Designing a minibinder against a Kitasatospora DUF11 domain-containing protein

The target was a DUF11 domain-containing protein from Kitasatospora, possibly a single domain of it.

Target sequence: MTRAPHPRRQPALWAVAAACAVGATPALAATPSNSHYSVVSVTAPPTSPGGTTTVNVLVVNNGPDTSASPHSVRITLPGGATTPGATFPSTCTTSAQGTVVTCTFPPGLRALRTATVLLPVRIATTAAPHSQLTGGWVHLSSADDAISPLRDVEFDIVTP

Starting minibinder: MVEKYKKIIKKLAEKAKDNEDLRQMVRILEKFFEEYVKNGFDKKYEKKFMHLLKLIIEIVKRMQ

The predicted pose of the binder on its target:
């Protein structure tokens, strides 16, 4: 008999609690989406040691559903590259050394639509010319799309 | 081999014509293919090209 509730306050509190549980997303999908995010590409114009470039991470919602959960993009820069921040989207968080960046895309990206991260990057003056910086890595994560096989991509930055 | 991939990419471009985001992905695929050929079919360029090719093919299949 304990669930029925208290007479005057608990029905209201219980209704509020139920509304909060249901009302977390009143107009959104009642079930998790099947959105299968994937990395399309990770590109950066070649840049000499001591120069700057922009890492462009392009992601697609493979669908079939519109995403219902946030998606995180974690970018590990290759050795010799750092970011001062000033990312797009501006809400990305950057590690203290400027070597790892995490961006979170809100839900709502429709199937077959893309989203991008633009990440300013400085190349160390000590980087080797006529070479490439290796060890770059992009990892996608989300509660809805944990099983996508195309969520991890390595990348390099070319130093002419 | 090169002519086979050119034909596949052309077919994908036609299927992508009504979706601006998918058209962008096909243009990137074309660039990756050109880099792959220009660099003598090096394994690093092959991996990048095949990753995106596989992704676009999967997307096009779901559109049907």
């Amino acid at each position: 008999m304990t669930r029925a509730p208290h007479p005057r306050r608990q029905p209201a509190l219980w209704a509020v609690a139920a509304a909060c549980a249901v009302g977390a997303t009143p107009a959104l999908a009642a079930t998790p989406s099947n959105s299968h995010y994937s990395v399309v590409s990770v590109t950066a114009p070649p840049t000499s040691p001591g120069g700057t470039t922009t890492v462009n991470v392009l992601v697609v919602n493979n669908g079939p559903d519109t995403s219902a959960s946030p998606h995180s993009v974690r970018i590990t820069l290759p050795g010799g590259a750092t970011t001062p921040g000033a990312t797009f989207p501006s809400t990305c968080t950057t590690s203290a050394q400027g070597t790892v960046v995490t961006c979170t895309f809100p839900p709502g990206l429709r199937a077959l639509r893309t989203a991008t991260v633009l990440l300013p990057v400085r190349i160390a003056t000590t980087a080797a010319p006529h070479s490439q910086l290796t060890g770059g890595w992009v990892h996608l994560s989300s509660a809805d799309d944990a099983i996508s096989p195309l969520r991890d991509v390595e990348f390099d930055i070319v130093t002419p | 081999m090169v002519e086979k991939y050119k034909k596949i990419i052309k077919k994908l471009a036609e299927k992508a014509k009504d979706n601006e985001d998918l058209r962008q992905m096909v243009r990137i695929l074309e660039k990756f293919f050109e880099e792959y050929v220009k660099n003598g079919f090096d394994k690093k360029y092959e991996k990048k090209f095949m990753h995106l090719l596989k992704l676009i093919i999967e997307i096009v299949k779901r559109m049907q």

All structures and binding outcomes here were computed predictions, and none was measured in an experiment.

1. Think of the binder edits Asp21 to Gly, Phe32 to Tyr and Leu52 to Val as a large downgrade to predicted binding. In helix 2, Asp21 had formed a salt bridge with target Arg113 and a hydrogen bond to Thr114, both impossible for glycine. Tyr32 kept target Ser41 but lost Thr43, and the shorter Val52 in helix 3 only grazed target Val40. No single edit could be blamed, and the starting design was kept.

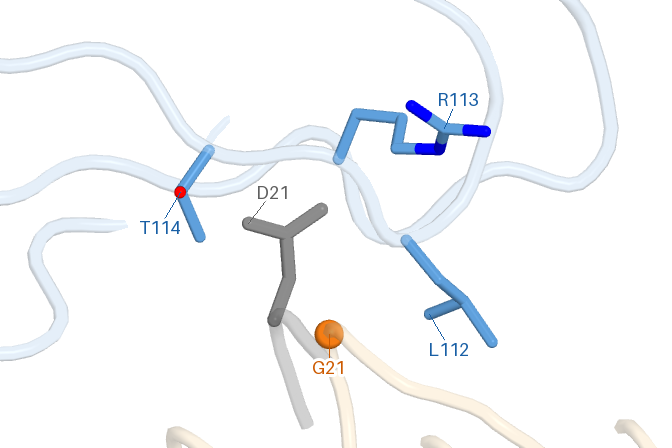
Asp21 to Gly beside target Leu112, Arg113 and Thr114, with the old side chain gray, the new one orange and target residues blue. Only one of the repeated predictions is pictured each time, with dashes for its possible hydrogen bonds; the text follows the consensus of the predictions, so the two can differ.

2. For the Asp21 to Tyr variant, predicted affinity fell sharply relative to the best design so far. Tyrosine still lay against target Arg113, but the salt bridge and the hydrogen bond to Thr114 were gone. An uncharged ring apparently could not replace a small carboxylate, and Asp21 stayed.

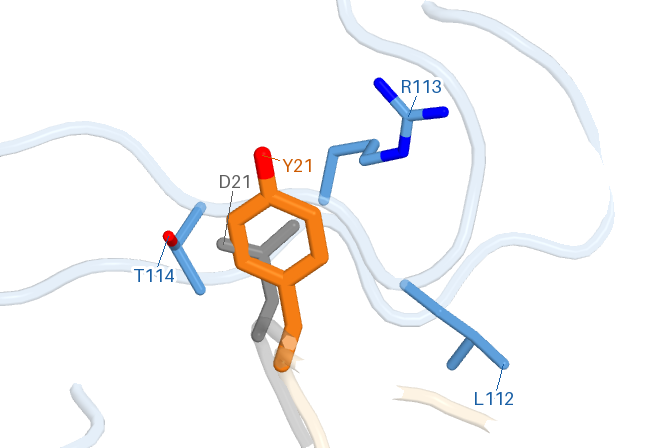
Asp21 to Tyr beside target Leu112, Arg113 and Thr114.

3. Introducing Asn19 to Ile into a binder loop increased predicted affinity. Asparagine had only brushed target Leu112, whereas isoleucine settled against it. Pairing hydrophobic side chains probably explained the gain, which came even though binder Ile59 lost contact with target Val60. This became the best design so far.

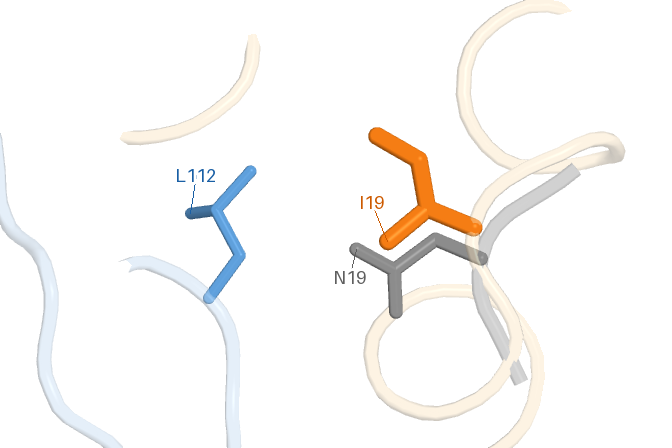
Asn19 to Ile beside target Leu112.

4. With Phe32 to His, modelled binding weakened. Phenylalanine had rested against target Ser41, which the smaller, more polar histidine hardly reached. The position seemed to reward a broad nonpolar ring, even opposite a polar residue, and Phe32 was retained.

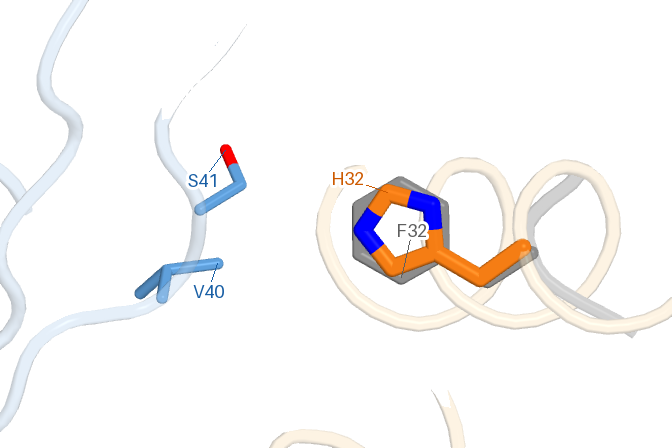
Phe32 to His beside target Val40 and Ser41.

5. Introducing Leu55 to Tyr lowered predicted binding greatly. From helix 3, leucine had nestled among target Ser38, Val40, Val60 and Leu150. The variant could not be placed reliably on the target, so its contacts were unknown. A long, rigid ring with a hydroxyl plausibly fitted this mostly nonpolar patch poorly, and the edit was dropped.

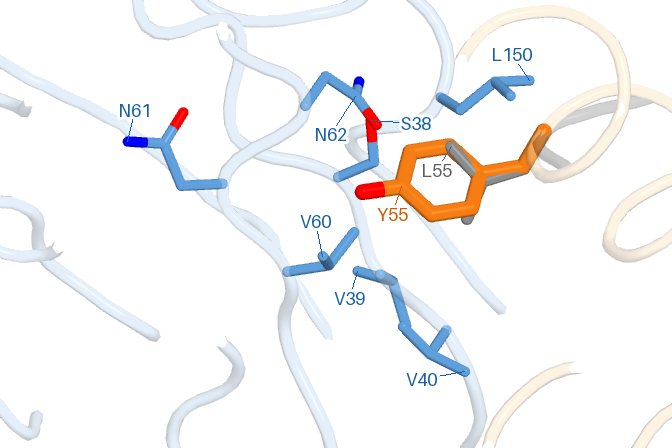
Leu55 to Tyr, laid onto the earlier design's pose, near target Ser38, Val40, Val60 and Leu150.

6. Think of Lys11 to Glu as roughly neutral for predicted binding. Neither residue at this helix 1 position made lasting contact with the target, which probably explained why reversing the charge mattered so little. Binder Arg62 lost a hydrogen bond to the backbone of target Gly63 at no evident cost. The edit was not carried forward.

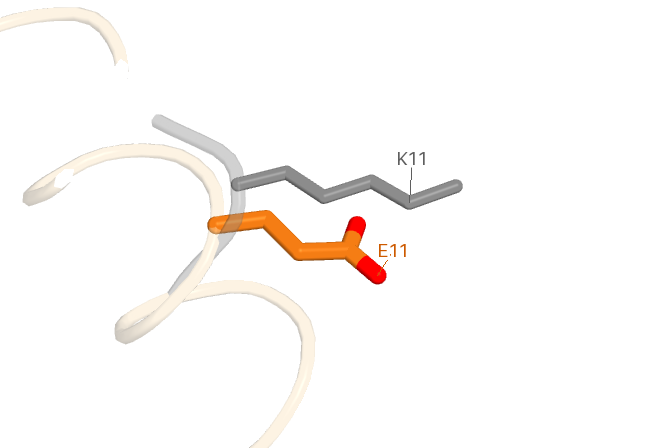
Lys11 to Glu, with no target residue close enough to be drawn.

7. For the Leu55 to Met variant, computed affinity dropped steeply. Methionine kept target Ser38, Val40 and Leu150 and added Val39, but lost Val60. Elsewhere, binder Ile19 left target Leu112 and binder Ile59 left target Asn62. Hydrophobicity alone was apparently insufficient without leucine's branched shape, so Leu55 stayed.

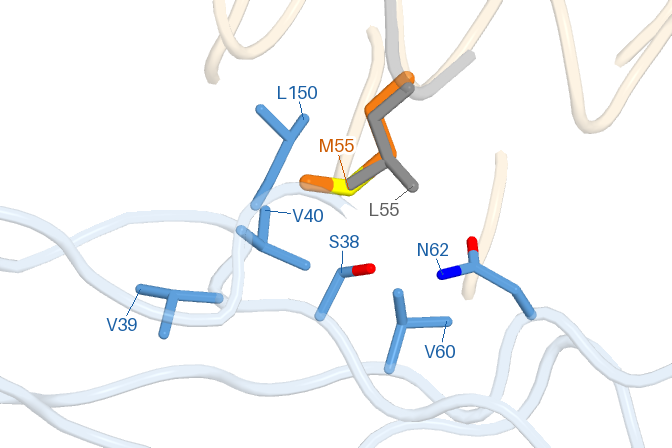
Leu55 to Met near target Ser38, Val39, Val40, Val60 and Leu150.

8. Introducing Ile19 to Val, Gln24 to Tyr and Lys44 to Arg together increased predicted affinity. Val19 preserved the contact with target Leu112. In helix 2, Tyr24 leaned on target Leu58, where glutamine had made no stable contact. In helix 3, Arg44 kept lysine's salt bridge to target Asp156 and added a hydrogen bond to Gln132. The share of each edit was unknown, and all three entered the best design so far.

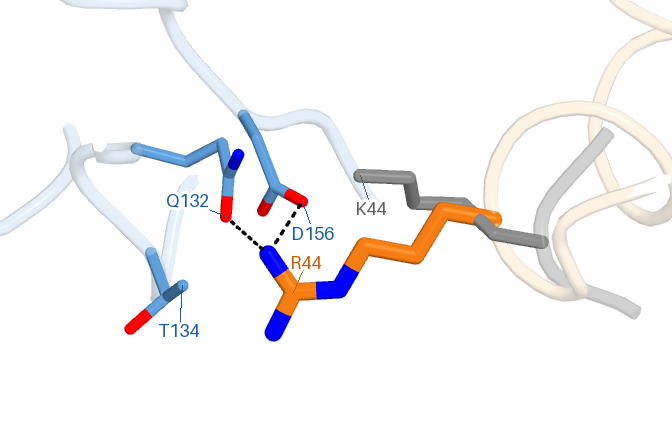
Lys44 to Arg near target Gln132, Thr134 and Asp156.

9. With Leu52 to Met, Leu55 to Phe and Arg62 to Gln, all in helix 3, predicted binding weakened severely. No dependable binding arrangement emerged. Both leucines had touched target Val40, and Arg62 had bonded to the backbone of target Gly63. Earlier results at position 55 made phenylalanine a suspect, but this variant could not isolate it. None of the edits was kept.

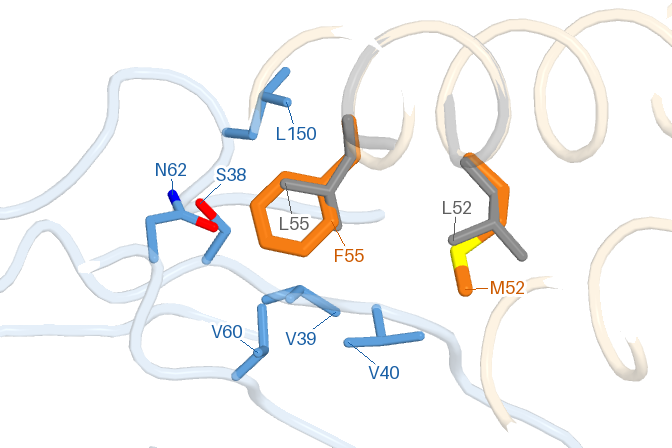
Leu55 to Phe and Leu52 to Met, laid onto the earlier design's pose, near target Ser38, Val40, Val60 and Leu150.

10. Introducing Arg62 to Thr raised predicted binding. Arginine's hydrogen bond to the backbone of target Gly63 disappeared, and threonine made no persistent contact in its place. The contacts therefore did not explain the gain, though they showed that this bond was dispensable. Thr62 joined the best design so far.

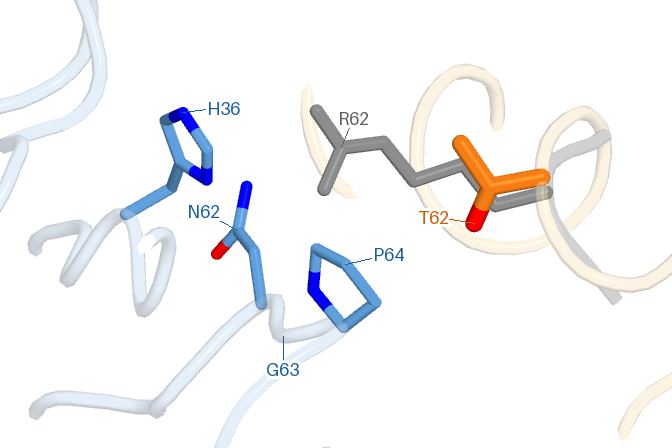
Arg62 to Thr near target His36, Asn62, Gly63 and Pro64.

11. Think of Phe32 to Arg, Leu52 to Met and Glu58 to Ala as a major downgrade to modelled binding. The binder shifted on the target. Arg32 lost the contacts with target Ser41 and Thr43, Met52 met target Leu112 instead of Val40, and Ala58 in helix 3 skimmed target Val40 rather than Leu150. Binder Asp21 also lost its hydrogen bonds to target Thr114. The disruption thus reached beyond the edited positions, and the variant was discarded.

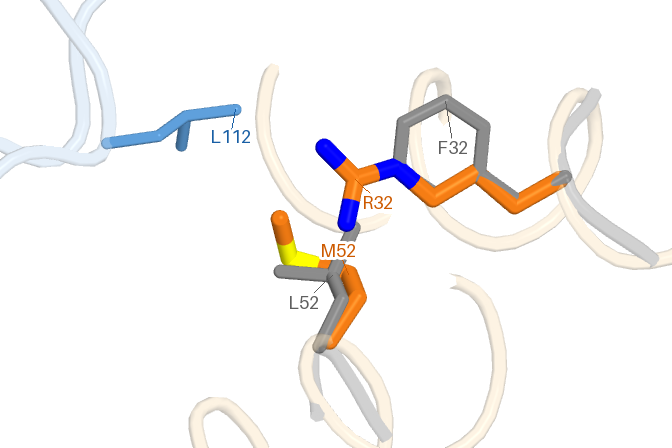
Phe32 to Arg and Leu52 to Met, with the old binder laid onto the new pose and target Leu112 drawn.

12. For the variant with Ile28 to Leu, Phe32 to Asn and Arg44 to Lys, predicted affinity fell. Leu28 in helix 2 remained, like isoleucine, only loosely in touch with the target around Ser41 and Leu58. The small, polar Asn32 gave up target Ser41 and Thr43, while Lys44 lost the hydrogen bond to target Gln132 and scarcely reached Asp156. Either loss could have contributed, and the edits were set aside.

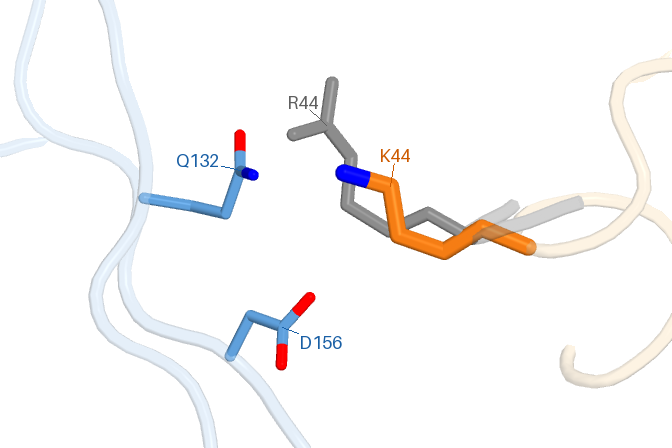
Arg44 to Lys near target Gln132 and Asp156.

13. Introducing Glu58 to Gln into the binder greatly decreased its computed affinity. Glutamate had made only glancing contact with target Leu150, and glutamine made no consistent contact. So small a change did not account for the outcome. The negative charge may have mattered indirectly, and Glu58 was retained.

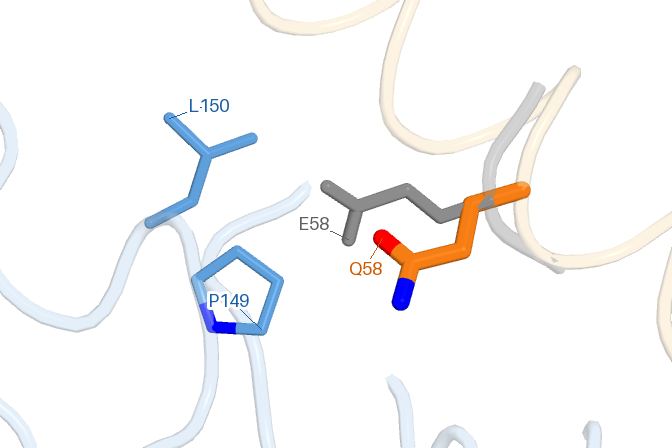
Glu58 to Gln near target Pro149 and Leu150.

14. With Tyr24 to Phe, Ile28 to Tyr and Leu55 to Phe, predicted binding weakened drastically, and the binder found no trustworthy position. Previously Tyr24 had rested on target Leu58, with Ile28 lightly touching Ser41 and Leu58. Every variant with an aromatic residue at binder position 55 had now behaved this way, suggesting crowding, although Tyr28 also added bulk. The best design so far stood.

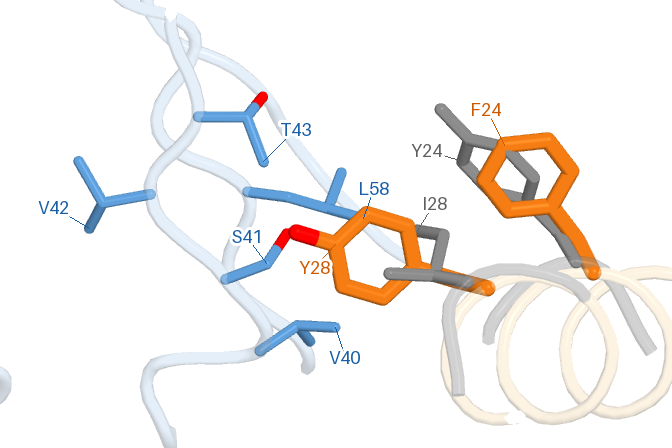
Ile28 to Tyr and Tyr24 to Phe, laid onto the earlier design's pose, near target Val40, Ser41, Thr43 and Leu58.

15. Introducing Asp21 to Leu lowered predicted binding by a wide margin. Leucine lay against target Leu112 and Thr114, but could form neither the salt bridge to Arg113 nor the hydrogen bonds to Thr114's side chain and backbone. Binder Met25 also lost target Val60 and Thr114. Nonpolar contact again seemed a poor substitute for polar pairing here, and Asp21 stayed.

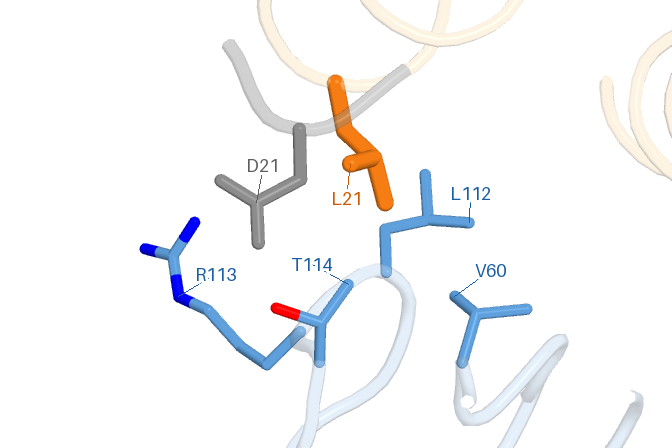
Asp21 to Leu near target Val60, Leu112, Arg113 and Thr114.

16. Think of Met25 to Ile, Ile28 to Arg and Lys47 to Gln as a steep downgrade to predicted binding. In helix 2, Ile25 kept methionine's contacts with target Val40, Val60 and Thr114, and Arg28 gained a hydrogen bond to target Ser41 while lying against Leu58. In helix 3, Gln47 lost lysine's salt bridge to target Glu154. That was the clearest loss, but not a proven cause, and the variant was dropped.

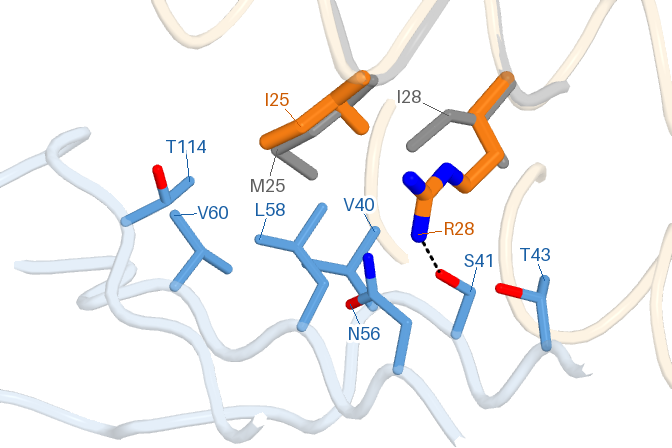
Met25 to Ile and Ile28 to Arg near target Val40, Ser41, Leu58, Val60 and Thr114.

17. For the Leu55 to Thr variant, modelled affinity fell far below that of the best design so far. The shorter, polar threonine lost target Val40 and Val60 and only grazed Ser38, Val39 and Leu150. It probably underfilled the site that the aromatic rings seemed to crowd, and leucine was kept.

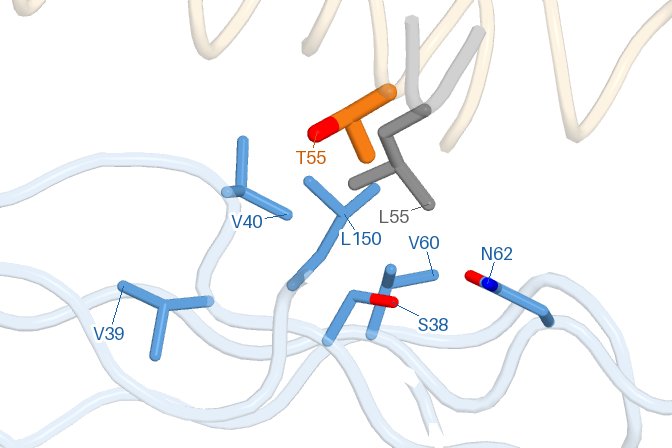
Leu55 to Thr near target Ser38, Val39, Val40, Val60 and Leu150.

18. Introducing Asp21 to Asn, Arg44 to Gly and Glu58 to Asp strongly decreased predicted affinity. The uncharged Asn21 bonded to the backbone of target Leu112 instead of engaging Arg113 and Thr114. Gly44 had no side chain to reach target Gln132 or Asp156, and Asp58 lost the faint contact with target Leu150. These effects could not be separated, and no edit was retained.

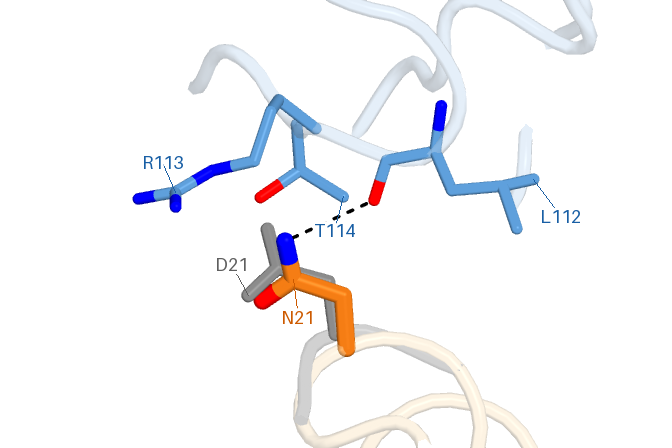
Asp21 to Asn beside target Leu112, Arg113 and Thr114.

19. With Leu52 to Phe, computed binding weakened greatly. Leucine had sat against target Val40, whereas the variant yielded no credible bound structure. The ring was perhaps too bulky for the space beside that valine, and Leu52 stayed.

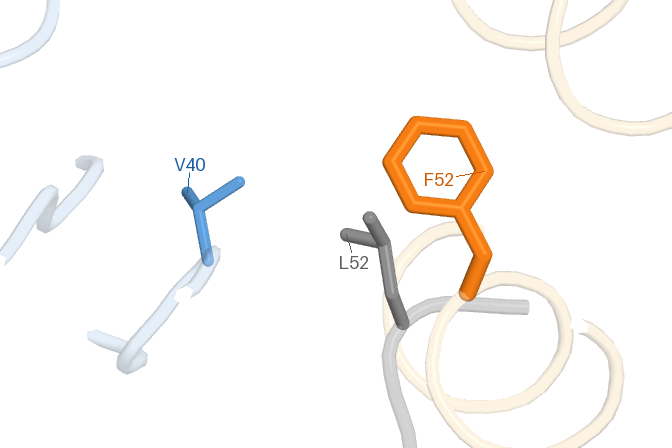
Leu52 to Phe beside target Val40.

The best design overall was variant 10, which was predicted to bind far better than the start. It differed by Asn19 to Val, Gln24 to Tyr, Lys44 to Arg and Arg62 to Thr, and its interface was modelled with confidence.

Final sequence: MVEKYKKIIKKLAEKAKDVEDLRYMVRILEKFFEEYVKNGFDKRYEKKFMHLLKLIIEIVKTMQ

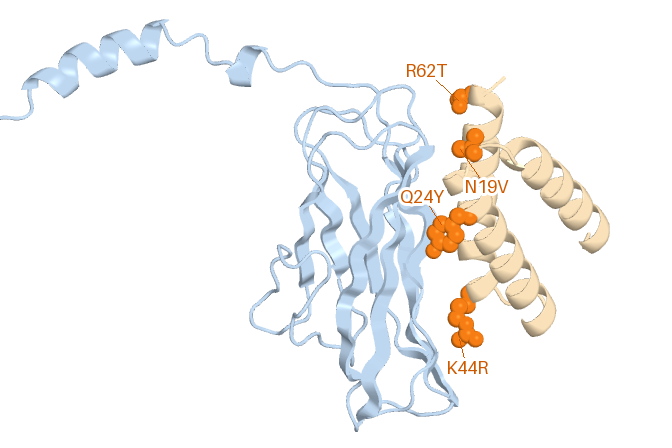
The whole final complex, with the target pale blue, the binder pale orange and side chains that differ from the start as orange spheres.

The predictions favored a closely fitted hydrophobic center on the target's strands: binder Leu55 among target Ser38, Val40, Val60 and Leu150, with binder Leu52 and Met25 also against Val40. Around it, they favored a branched nonpolar residue at binder position 19 for target Leu112, and phenylalanine at 32 for target Ser41 and Thr43. Binder Tyr24 covered target Leu58, though it was never tested alone. Also present, but never edited, were binder His51, bonded to the backbone of target Val39, and binder Ile59, against target Asn62 and Leu112.

Among polar contacts, the predictions most clearly favored binder Asp21, paired with target Arg113 and Thr114. Binder Arg44, facing target Gln132 and Asp156, and binder Lys47, facing target Glu154, had support only from combined edits. Glutamate over glutamine at binder position 58, and threonine over arginine at 62, were preferred for reasons the contacts did not reveal. The predictions argued against removing the carboxylate at 21, putting small or charged polar residues at 32, placing aromatic rings at 52 or 55, and replacing Leu55 even with methionine or threonine.